# Fitting a minibinder to an aromatic loop of SRP19

A surface loop that displays two tryptophans and a proline among charged and polar groups poses a mixed chemical problem. A binder has to cover the nonpolar rings without stranding nearby hydrogen-bonding groups away from water. Here the loop belonged to the signal recognition particle 19 kDa protein (SRP19) of Methanosphaera stadtmanae, and the binder was a helical protein of 88 residues.

Target sequence: MKTIIWPTYINSEHSRGEGRKLSLEESVEEPKIREISQSLKKLKIQYVVEHNKSYPGSWWEKSGRVVVEQEDMTKLELLRAIAKNIKNSRNN

Starting binder: SRVTRRYLRQLAKDIRTLISKVEKSKSKAEAEKWRAKFLDFLQNQDYETPANRAYAEEAIRILRANEGKSKEELKAALRAYAEKVENA

Structure prediction before any mutation:
Amino acid sequence: MKTIIWPTYINSEHSRGEGRKLSLEESVEEPKIREISQSLKKLKIQYVVEHNKSYPGSWWEKSGRVVVEQEDMTKLELLRAIAKNIKNSRNN
Amino acid sequence: SRVTRRYLRQLAKDIRTLISKVEKSKSKAEAEKWRAKFLDFLQNQDYETPANRAYAEEAIRILRANEGKSKEELKAALRAYAEKVENA
């Protein structure tokens, strides 16, 4: 199952109207594509980075996105795991 | 279909945002930068259905046809298409 992960989904600097899917407490300040991909690598999840993609409501900003194929987690569970790993990585 | 209606609502909103940025531009060069950014965005999107792609390709054709034209010409073409998309 193909799951698309936009940085805005877990970005504490964005409103839910701007695409955030996690609570502010669960989210990460200005997450980078590399941080997301490194988290997926730690989770042993296959991914592809698409650097030239933009989130529709923010088409003037080229944030990139990550395409994931896995079926063990829901999208929300996956986003939470990614954000947690990024926080852990930033603190160590 | 529901997928296409959702896409069309988003496409229309994005076109209207471009119109606003072009209107607020202080020069033709600034307006051209916004036109080019939106063109690049549409060219790098995934389209869930052939219908979604067709609507985006029409937007792409309009953007290309208006390269180098006045702000007023670009806005008029974009408004016409946004209305078509909104009423589809």
């Amino acid at each position: 199952m193909k799951t698309i992960i936009w940085p805005t989904y877990i970005n504490s600097e964005h409103s839910r109207g701007e695409g955030r899917k996690l609570s502010l407490e669960e989210s990460v300040e200005e997450p980078k594509i590399r941080e997301i991909s490194q988290s997926l690598k730690k989770l042993k999840i296959q991914y592809v980075v698409e650097h030239n993609k933009s989130y529709p409501g923010s088409w003037w900003e080229k944030s990139g996105r990550v395409v994931v194929e896995q079926e063990d987690m829901t999208k929300l569970e996956l986003l939470r795991a990614i954000a947690k790993n990024i926080k852990n990585s930033r603190n160590n | 279909s529901r997928v296409t209606r959702r896409y069309l609502r988003q496409l229309a909103k994005d076109i209207r945002t471009l119109i606003s940025k072009v209107e607020k531009s202080k020069s033709k060069a600034e307006a051209e930068k916004w036109r080019a950014k939106f063109l690049d965005f549409l060219q790098n999107q995934d389209y869930e259905t052939p219908a979604n792609r067709a609507y985006a390709e029409e937007a792409i054709r309009i953007l290309r046809a208006n390269e180098g034209k006045s702000k007023e010409e670009l806005k008029a073409a974009l408004r016409a298409y946004a209305e078509k998309v909104e009423n589809a």

All structures and binding effects described here are model predictions, and experiments might show something different.

At the start, the binder's first two helices surrounded target Trp59 and reached target Pro56 and Trp60. Binder Asp40 and Asp46 formed salt bridges with target Lys62 and Arg65, respectively. Each step made changes to the incumbent, the best binder so far.

Step 1. The changes were Gln10→Met in helix 1, Phe41→Leu in helix 2 and Asp46→Trp in the following loop. Gln10 had rested on target Pro56, Phe41 had covered target Ser54, Pro56 and Trp59, and Asp46 had paired with target Arg65. The calculation strongly disfavored the variant, and it was dropped. No reliable pose emerged, perhaps because an aromatic contact and a charge pair were removed together.

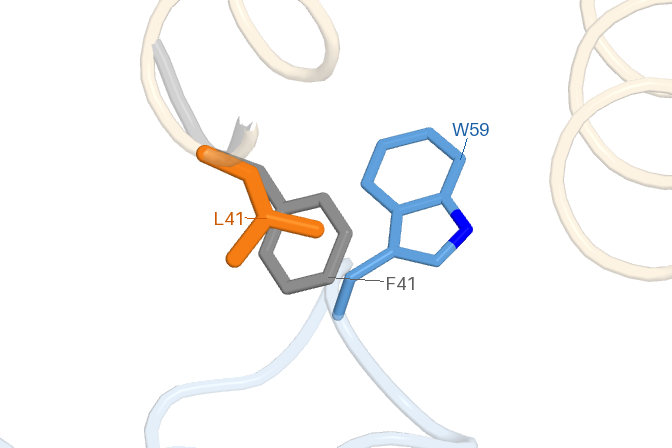
Phe41→Leu near target Trp59, with the old binder overlaid on the new pose, the old side chain gray, the new one orange and the target blue. Dashes in these pictures mark polar contacts in a single prediction; only those that persist from model to model count as bonds in the text.

Step 2. Gln10→Met was combined with Leu18→Val and Asp46→Gln. The original residues had met target Pro56, Trp59 and Arg65, respectively. This set was predicted to impair binding severely and was discarded. The binder could not be placed with confidence. Valine's shorter reach and the missing negative charge were both possible causes.

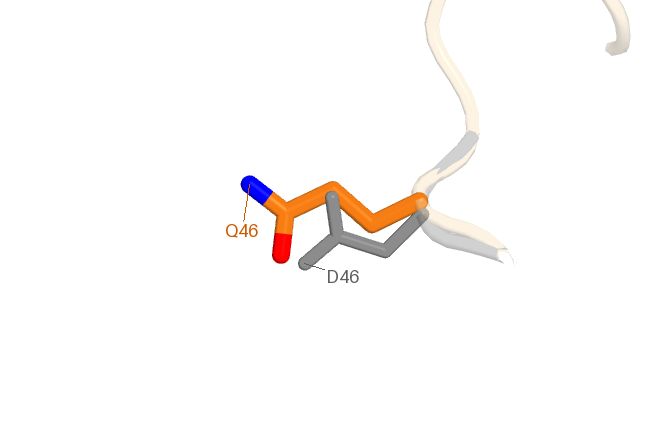
Asp46→Gln, with the old binder overlaid on the new pose and no target residue near enough to draw.

Step 3. Gln10→Tyr, Gln45→Ile and Asp46→Tyr altered the contact with target Pro56, a hydrogen bond to the backbone of target Ser54 and the salt bridge to target Arg65. The result was far inferior by the score, so the starting design remained. With the pose uncertain, it could only be inferred that bulkier, less polar groups might suit these positions poorly.

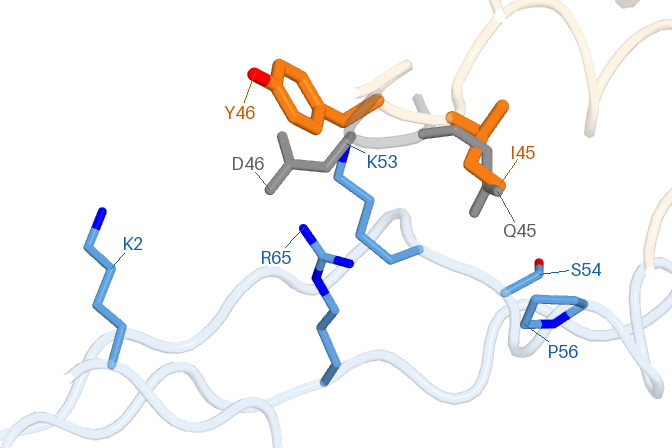
Asp46→Tyr and Gln45→Ile with target Lys53, Ser54, Pro56 and Arg65.

Step 4. Thr17→Ser in helix 1 and Trp34→Leu in helix 2 shrank two residues that had both lain against target Trp59 and Trp60. They came with Glu57→Gln in helix 3, which had no lasting target contact. The trio was predicted to strengthen binding and became the incumbent. Ser17 hydrogen-bonded to target Trp59, Leu34 only grazed that ring, and binder Gln57 stayed out of contact. Binder Asp14 also gained a hydrogen bond to the backbone of target Gly57. The smaller side chains may have let the tryptophan settle beside a polar partner.

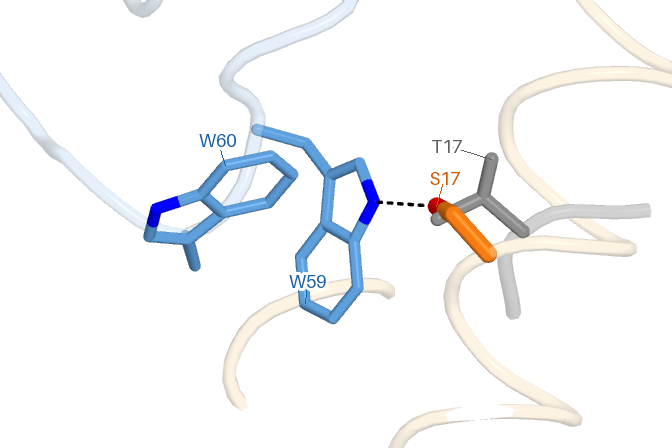
Thr17→Ser beside target Trp59 and Trp60.

Step 5. Next came Phe38→Trp, Asn44→Asp and Gln45→Thr. In helix 2, Phe38 had pressed on target Trp59, while Asn44 had touched target Asn52 and made a backbone hydrogen bond to target Lys53. Gln45 by now only skimmed the target loop. Predicted binding weakened sharply, and the incumbent stood. No dependable pose was available to explain this, although a larger ring at position 38 might have crowded target Trp59.

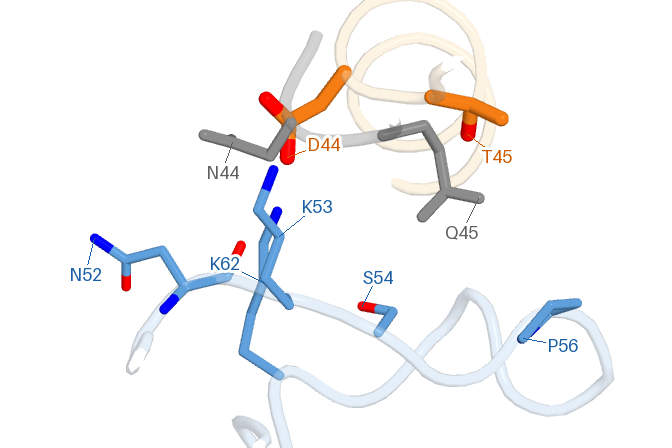
Asn44→Asp and Gln45→Thr among target Asn52, Lys53, Ser54, Pro56 and Lys62.

Step 6. Ser17→Thr alone restored a methyl group to the residue that hydrogen-bonded to target Trp59. The calculation disfavored it, and serine was kept. Thr17 leaned on target Trp60 and made no such bond, and binder Asp14 lost its bond to target Gly57. Since both side chains carry a hydroxyl, the extra methyl probably disturbed the local geometry. This comparison gave Ser17 at least part of the credit for step 4.

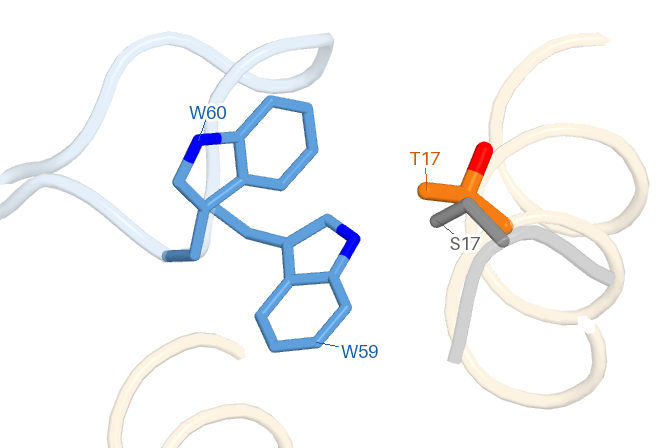
Ser17→Thr next to target Trp59 and Trp60.

Step 7. Asp14→Gln and Leu18→Trp in helix 1 were joined by Gln45→Lys. Both helix residues had touched target Trp59, Asp14 had also bonded to target Gly57, and Gln45 had made only glancing contacts. The variant was slightly superior by the score and took over as incumbent. Gln14 bonded to the backbone of target Pro56 and, like Trp18, lay against target Trp59, while Lys45 brushed target Lys53. Binder Gln10 and Lys37 lost their packing against target Pro56 and Trp59, respectively, so the small gain may have mixed benefits with costs.

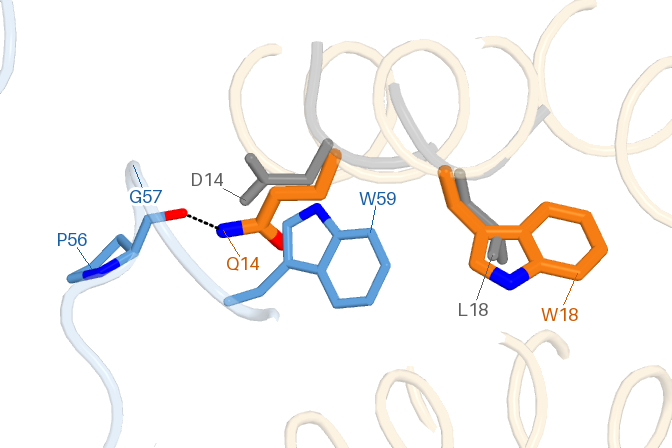
Asp14→Gln and Leu18→Trp with target Pro56, Gly57 and Trp59.

Step 8. Gln14→Asp reverted only the residue bonded to the backbone of target Pro56. It was predicted to be harmful, and glutamine stayed. Asp14 bonded to target Gly57 again, and binder Gln10, Leu34 and Lys37 regained packing, yet these contacts did not compensate. Glutamine is longer, neutral and able to donate a hydrogen bond to a backbone carbonyl, which likely suited this loop better.

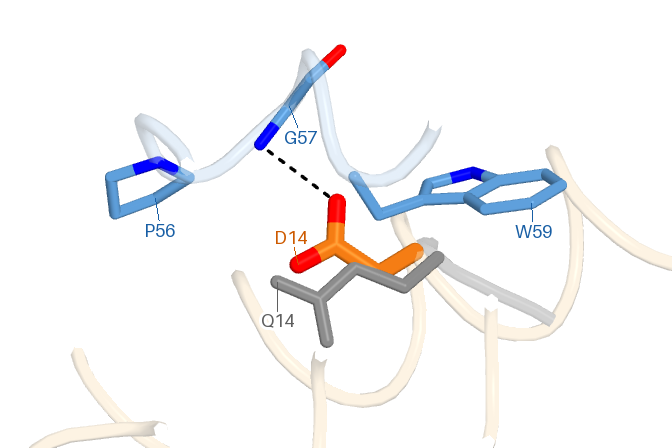
Gln14→Asp beside target Pro56, Gly57 and Trp59.

Step 9. Lys21→Ile, Leu34→Met and Asn44→Gln were made together. Lys21 in helix 1 had spanned both target tryptophans, Leu34 had scarcely reached target Trp59, and Asn44 had met target Asn52 and Lys53. The set was predicted to be harmless but no help, and was not adopted. Ile21 still covered both rings, Met34 reached target Trp59, and Gln44 kept the backbone bond but left target Asn52. Gains and losses may have cancelled.

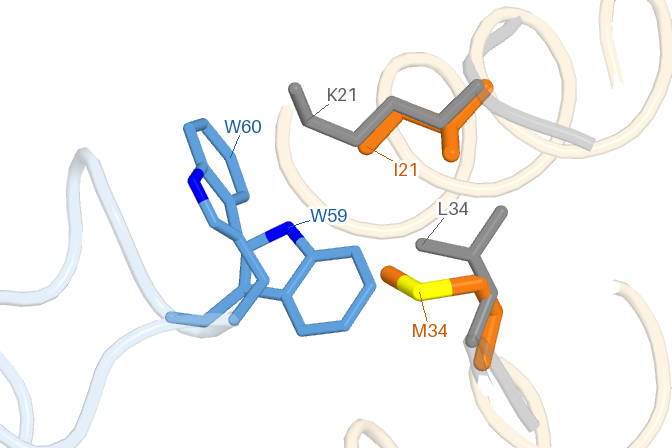
Lys21→Ile and Leu34→Met around target Trp59 and Trp60.

Step 10. This step introduced Gln10→Val, Gln14→Tyr and Phe38→Ile. Gln10 had lightly touched target Pro56, Gln14 had bonded to its backbone, and both Gln14 and Phe38 had flanked target Trp59. The variant scored far below the incumbent and was set aside. Its pose was unresolved. Losing either the amide at position 14 or the ring at position 38 could have contributed.

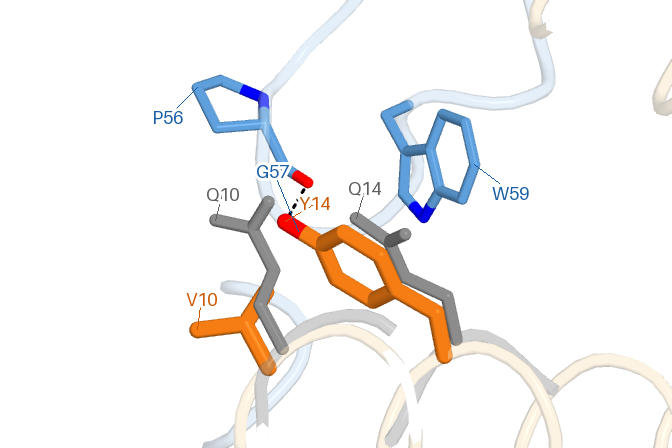
Gln14→Tyr and Gln10→Val near target Pro56, Gly57 and Trp59, with the old binder overlaid on the new pose.

Step 11. Lys21→Phe and Asn44→Gln were accompanied by Arg61→Ala in helix 3. Lys21 had lain across the target tryptophans and Asn44 against target Asn52, whereas Arg61 had no persistent target partner. The changes were predicted to be very harmful and were rejected. No trustworthy pose resulted. Gln44 had been tolerated in step 9, which cast suspicion on the other two changes without separating them.

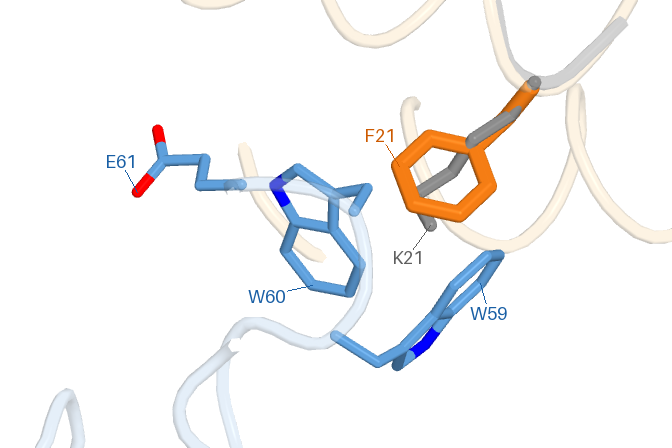
Lys21→Phe near target Trp59, Trp60 and Glu61, with the old binder overlaid on the new pose.

Step 12. Lys37→Tyr placed a ring in helix 2, where lysine had only brushed target Trp59 and Trp60. It was predicted to weaken binding greatly, so lysine was retained. Tyr37 settled against target Trp60 and Lys62, and binder Asn44 gained a hydrogen bond to target Asn52, but the salt bridge from binder Asp40 to target Lys62 disappeared. The ring probably disrupted a charge pair worth more than the added packing.

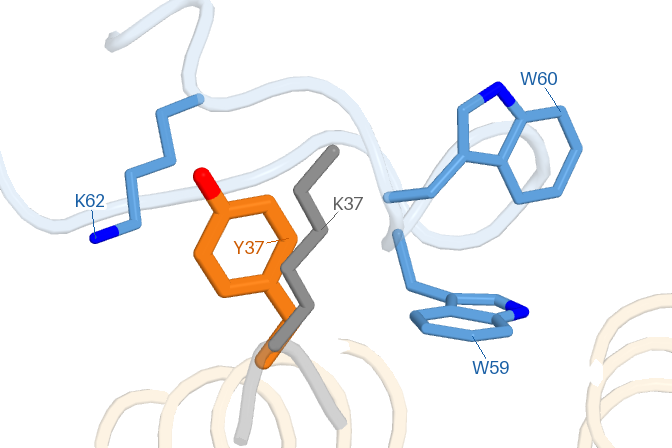
Lys37→Tyr with target Trp59, Trp60 and Lys62.

Step 13. Gln14→Asp, Lys21→Phe and Asn44→Ser replaced contacts with target Pro56, the tryptophan pair and Asn52, respectively. The calculation heavily disfavored the combination, leaving the incumbent in place. Ser44 hydrogen-bonded to target Asn52, Lys53 and Lys62, and Phe21 covered both tryptophans. However, Asp14 shifted to target Gly57 and off Trp59, and binder Phe41 left target Pro56. The new bonds at the edge apparently could not offset these central losses.

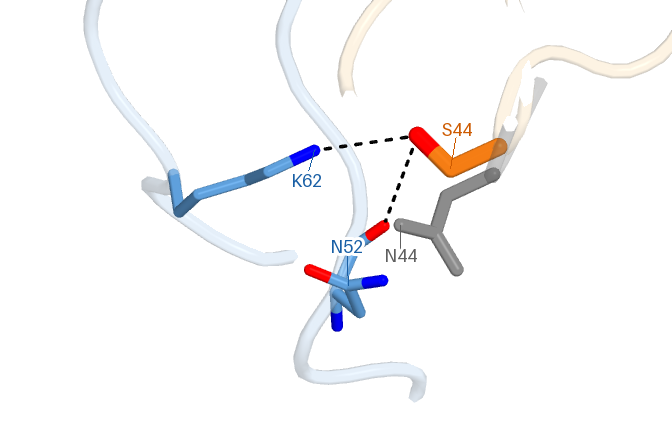
Asn44→Ser with target Asn52 and Lys62.

Step 14. Trp18→Leu returned the original side chain to a position resting on target Trp59. It was predicted to improve binding slightly and was carried forward. Leu18 touched the same ring, so the contacts did not explain the gain. Leucine may simply have fitted more easily, suggesting that Trp18 had been a passenger in step 7.

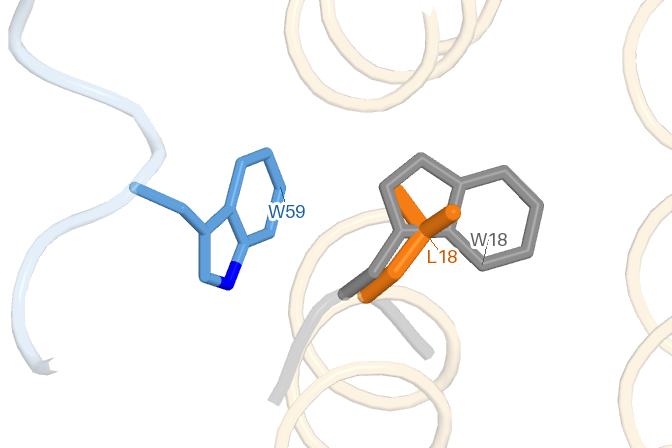
Trp18→Leu against target Trp59.

Step 15. The new incumbent received Val3→Ala, Gln14→Asp and Lys37→Ile. Val3 in helix 1 had no regular target contact, Gln14 had bonded to target Pro56, and Lys37 now lay on target Trp60. The variant was far inferior by the score and went no further. Asp14 and Ile37 both touched target Trp59, but position 14 made no hydrogen bond and binder Phe41 lost target Pro56. A looser hold on that proline was a plausible cause.

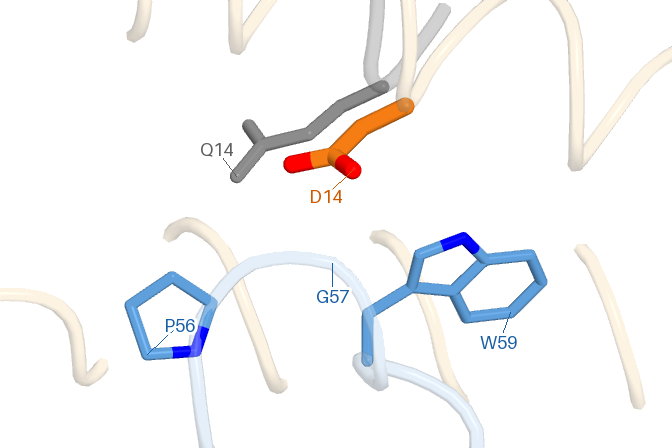
Gln14→Asp near target Pro56, Gly57 and Trp59.

Step 16. Gln14→Asp and Ser17→Thr changed the hydrogen-bond partners of target Pro56 and Trp59, while Ser27→Asn altered a binder loop outside the interface. Binding was predicted to be badly impaired, and none was kept. Asp14 and Thr17 touched target Trp59 and Trp60, respectively, without hydrogen bonds, and binder Phe41 again left target Pro56. The penalties seen separately in steps 6 and 8 probably combined.

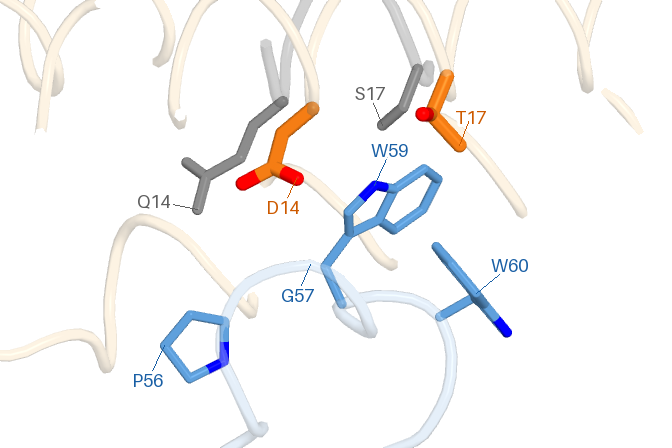
Gln14→Asp and Ser17→Thr with target Pro56, Gly57, Trp59 and Trp60.

Step 17. Leu18→Thr put a small polar residue where leucine had contacted target Trp59. This single change was strongly disfavored by the calculation and was discarded. The binder no longer had a well-defined pose. Since leucine and tryptophan had both served here, while valine had appeared in the poor variant of step 2, the position likely needed more nonpolar reach than a short, beta-branched side chain offers.

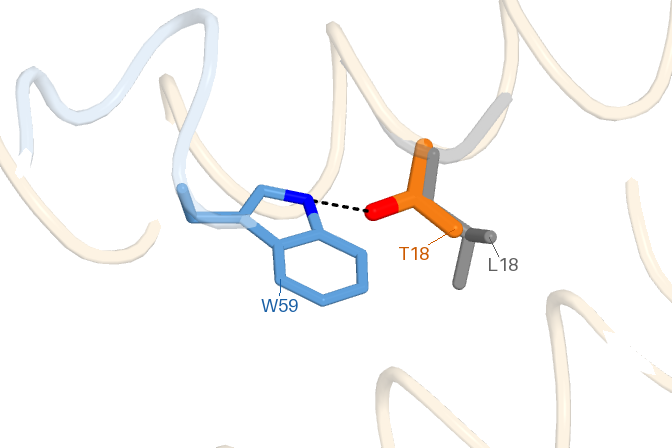
Leu18→Thr near target Trp59, with the old binder overlaid on the new pose.

Step 18. Lys45→Gln reverted a loop residue that had only grazed target Lys53. The score was essentially unchanged, and the incumbent kept its lysine. Gln45 made faint contact with target Lys53 and Pro56. Neither side chain seemed to contribute much, leaving Gln14 as the likeliest source of the gain in step 7.

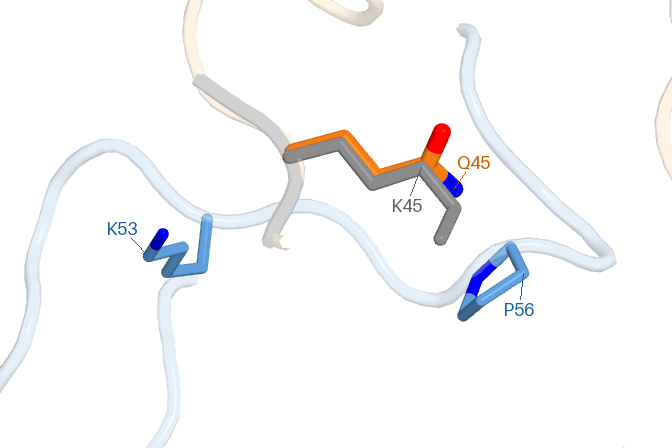
Lys45→Gln beside target Lys53 and Pro56.

Step 19. Asn44→His changed the residue that had rested on target Asn52 and made a backbone hydrogen bond to target Lys53. It was predicted to be neutral, and asparagine stayed. His44 preserved both contacts, consistent with a backbone bond that depended little on the side chain.

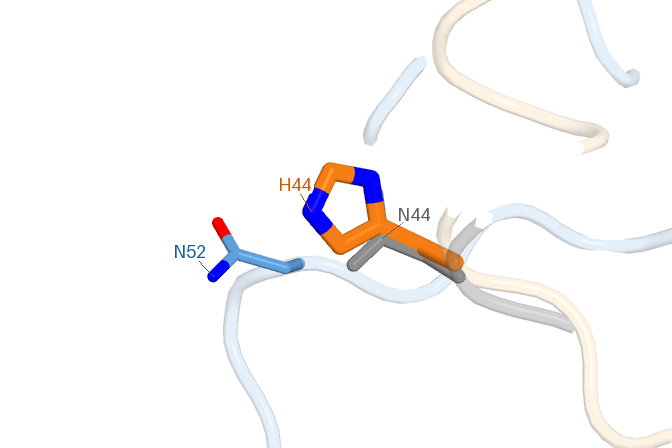
Asn44→His next to target Asn52.

The best design overall came from step 14 and carried Asp14→Gln, Thr17→Ser, Trp34→Leu, Gln45→Lys and Glu57→Gln. It was far superior to the start by the score, although its interface was predicted with only moderate confidence.

Final binder: SRVTRRYLRQLAKQIRSLISKVEKSKSKAEAEKLRAKFLDFLQNKDYETPANRAYAQEAIRILRANEGKSKEELKAALRAYAEKVENA

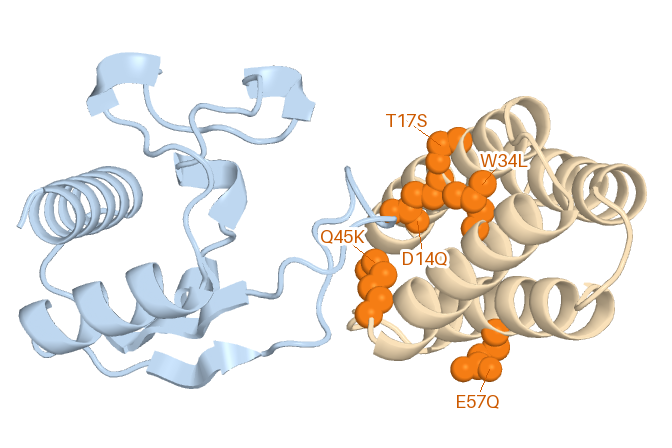
The whole final complex, with the target pale blue, the binder pale orange and the side chains that differ from the start as orange spheres.

The predictions favored a binder that enclosed target Trp59 and added well-placed hydrogen bonds. The clearest binder preferences were glutamine at 14 to reach the backbone of target Pro56, serine at 17 to bond to target Trp59, and leucine at 18 to lie against that ring. Binder Lys21, Lys37, Phe38 and Phe41 completed the cover over the target's rings, although of these only Lys37 was tested alone. At the edge, the favored design kept acidic side chains, with Asp40 facing target Lys62 and Asp46 facing target Lys53 and Arg65. Binder positions 44 and 45 tolerated some polar alternatives.

The predictions argued against aspartate at 14, threonine at 17 or 18, and tyrosine at 37. On the weaker evidence of combined changes, they also discouraged phenylalanine at 21 and replacing Phe38, Phe41 or Asp46. Added contacts were not favored when they cost the hold on target Pro56 or the salt bridge to target Lys62.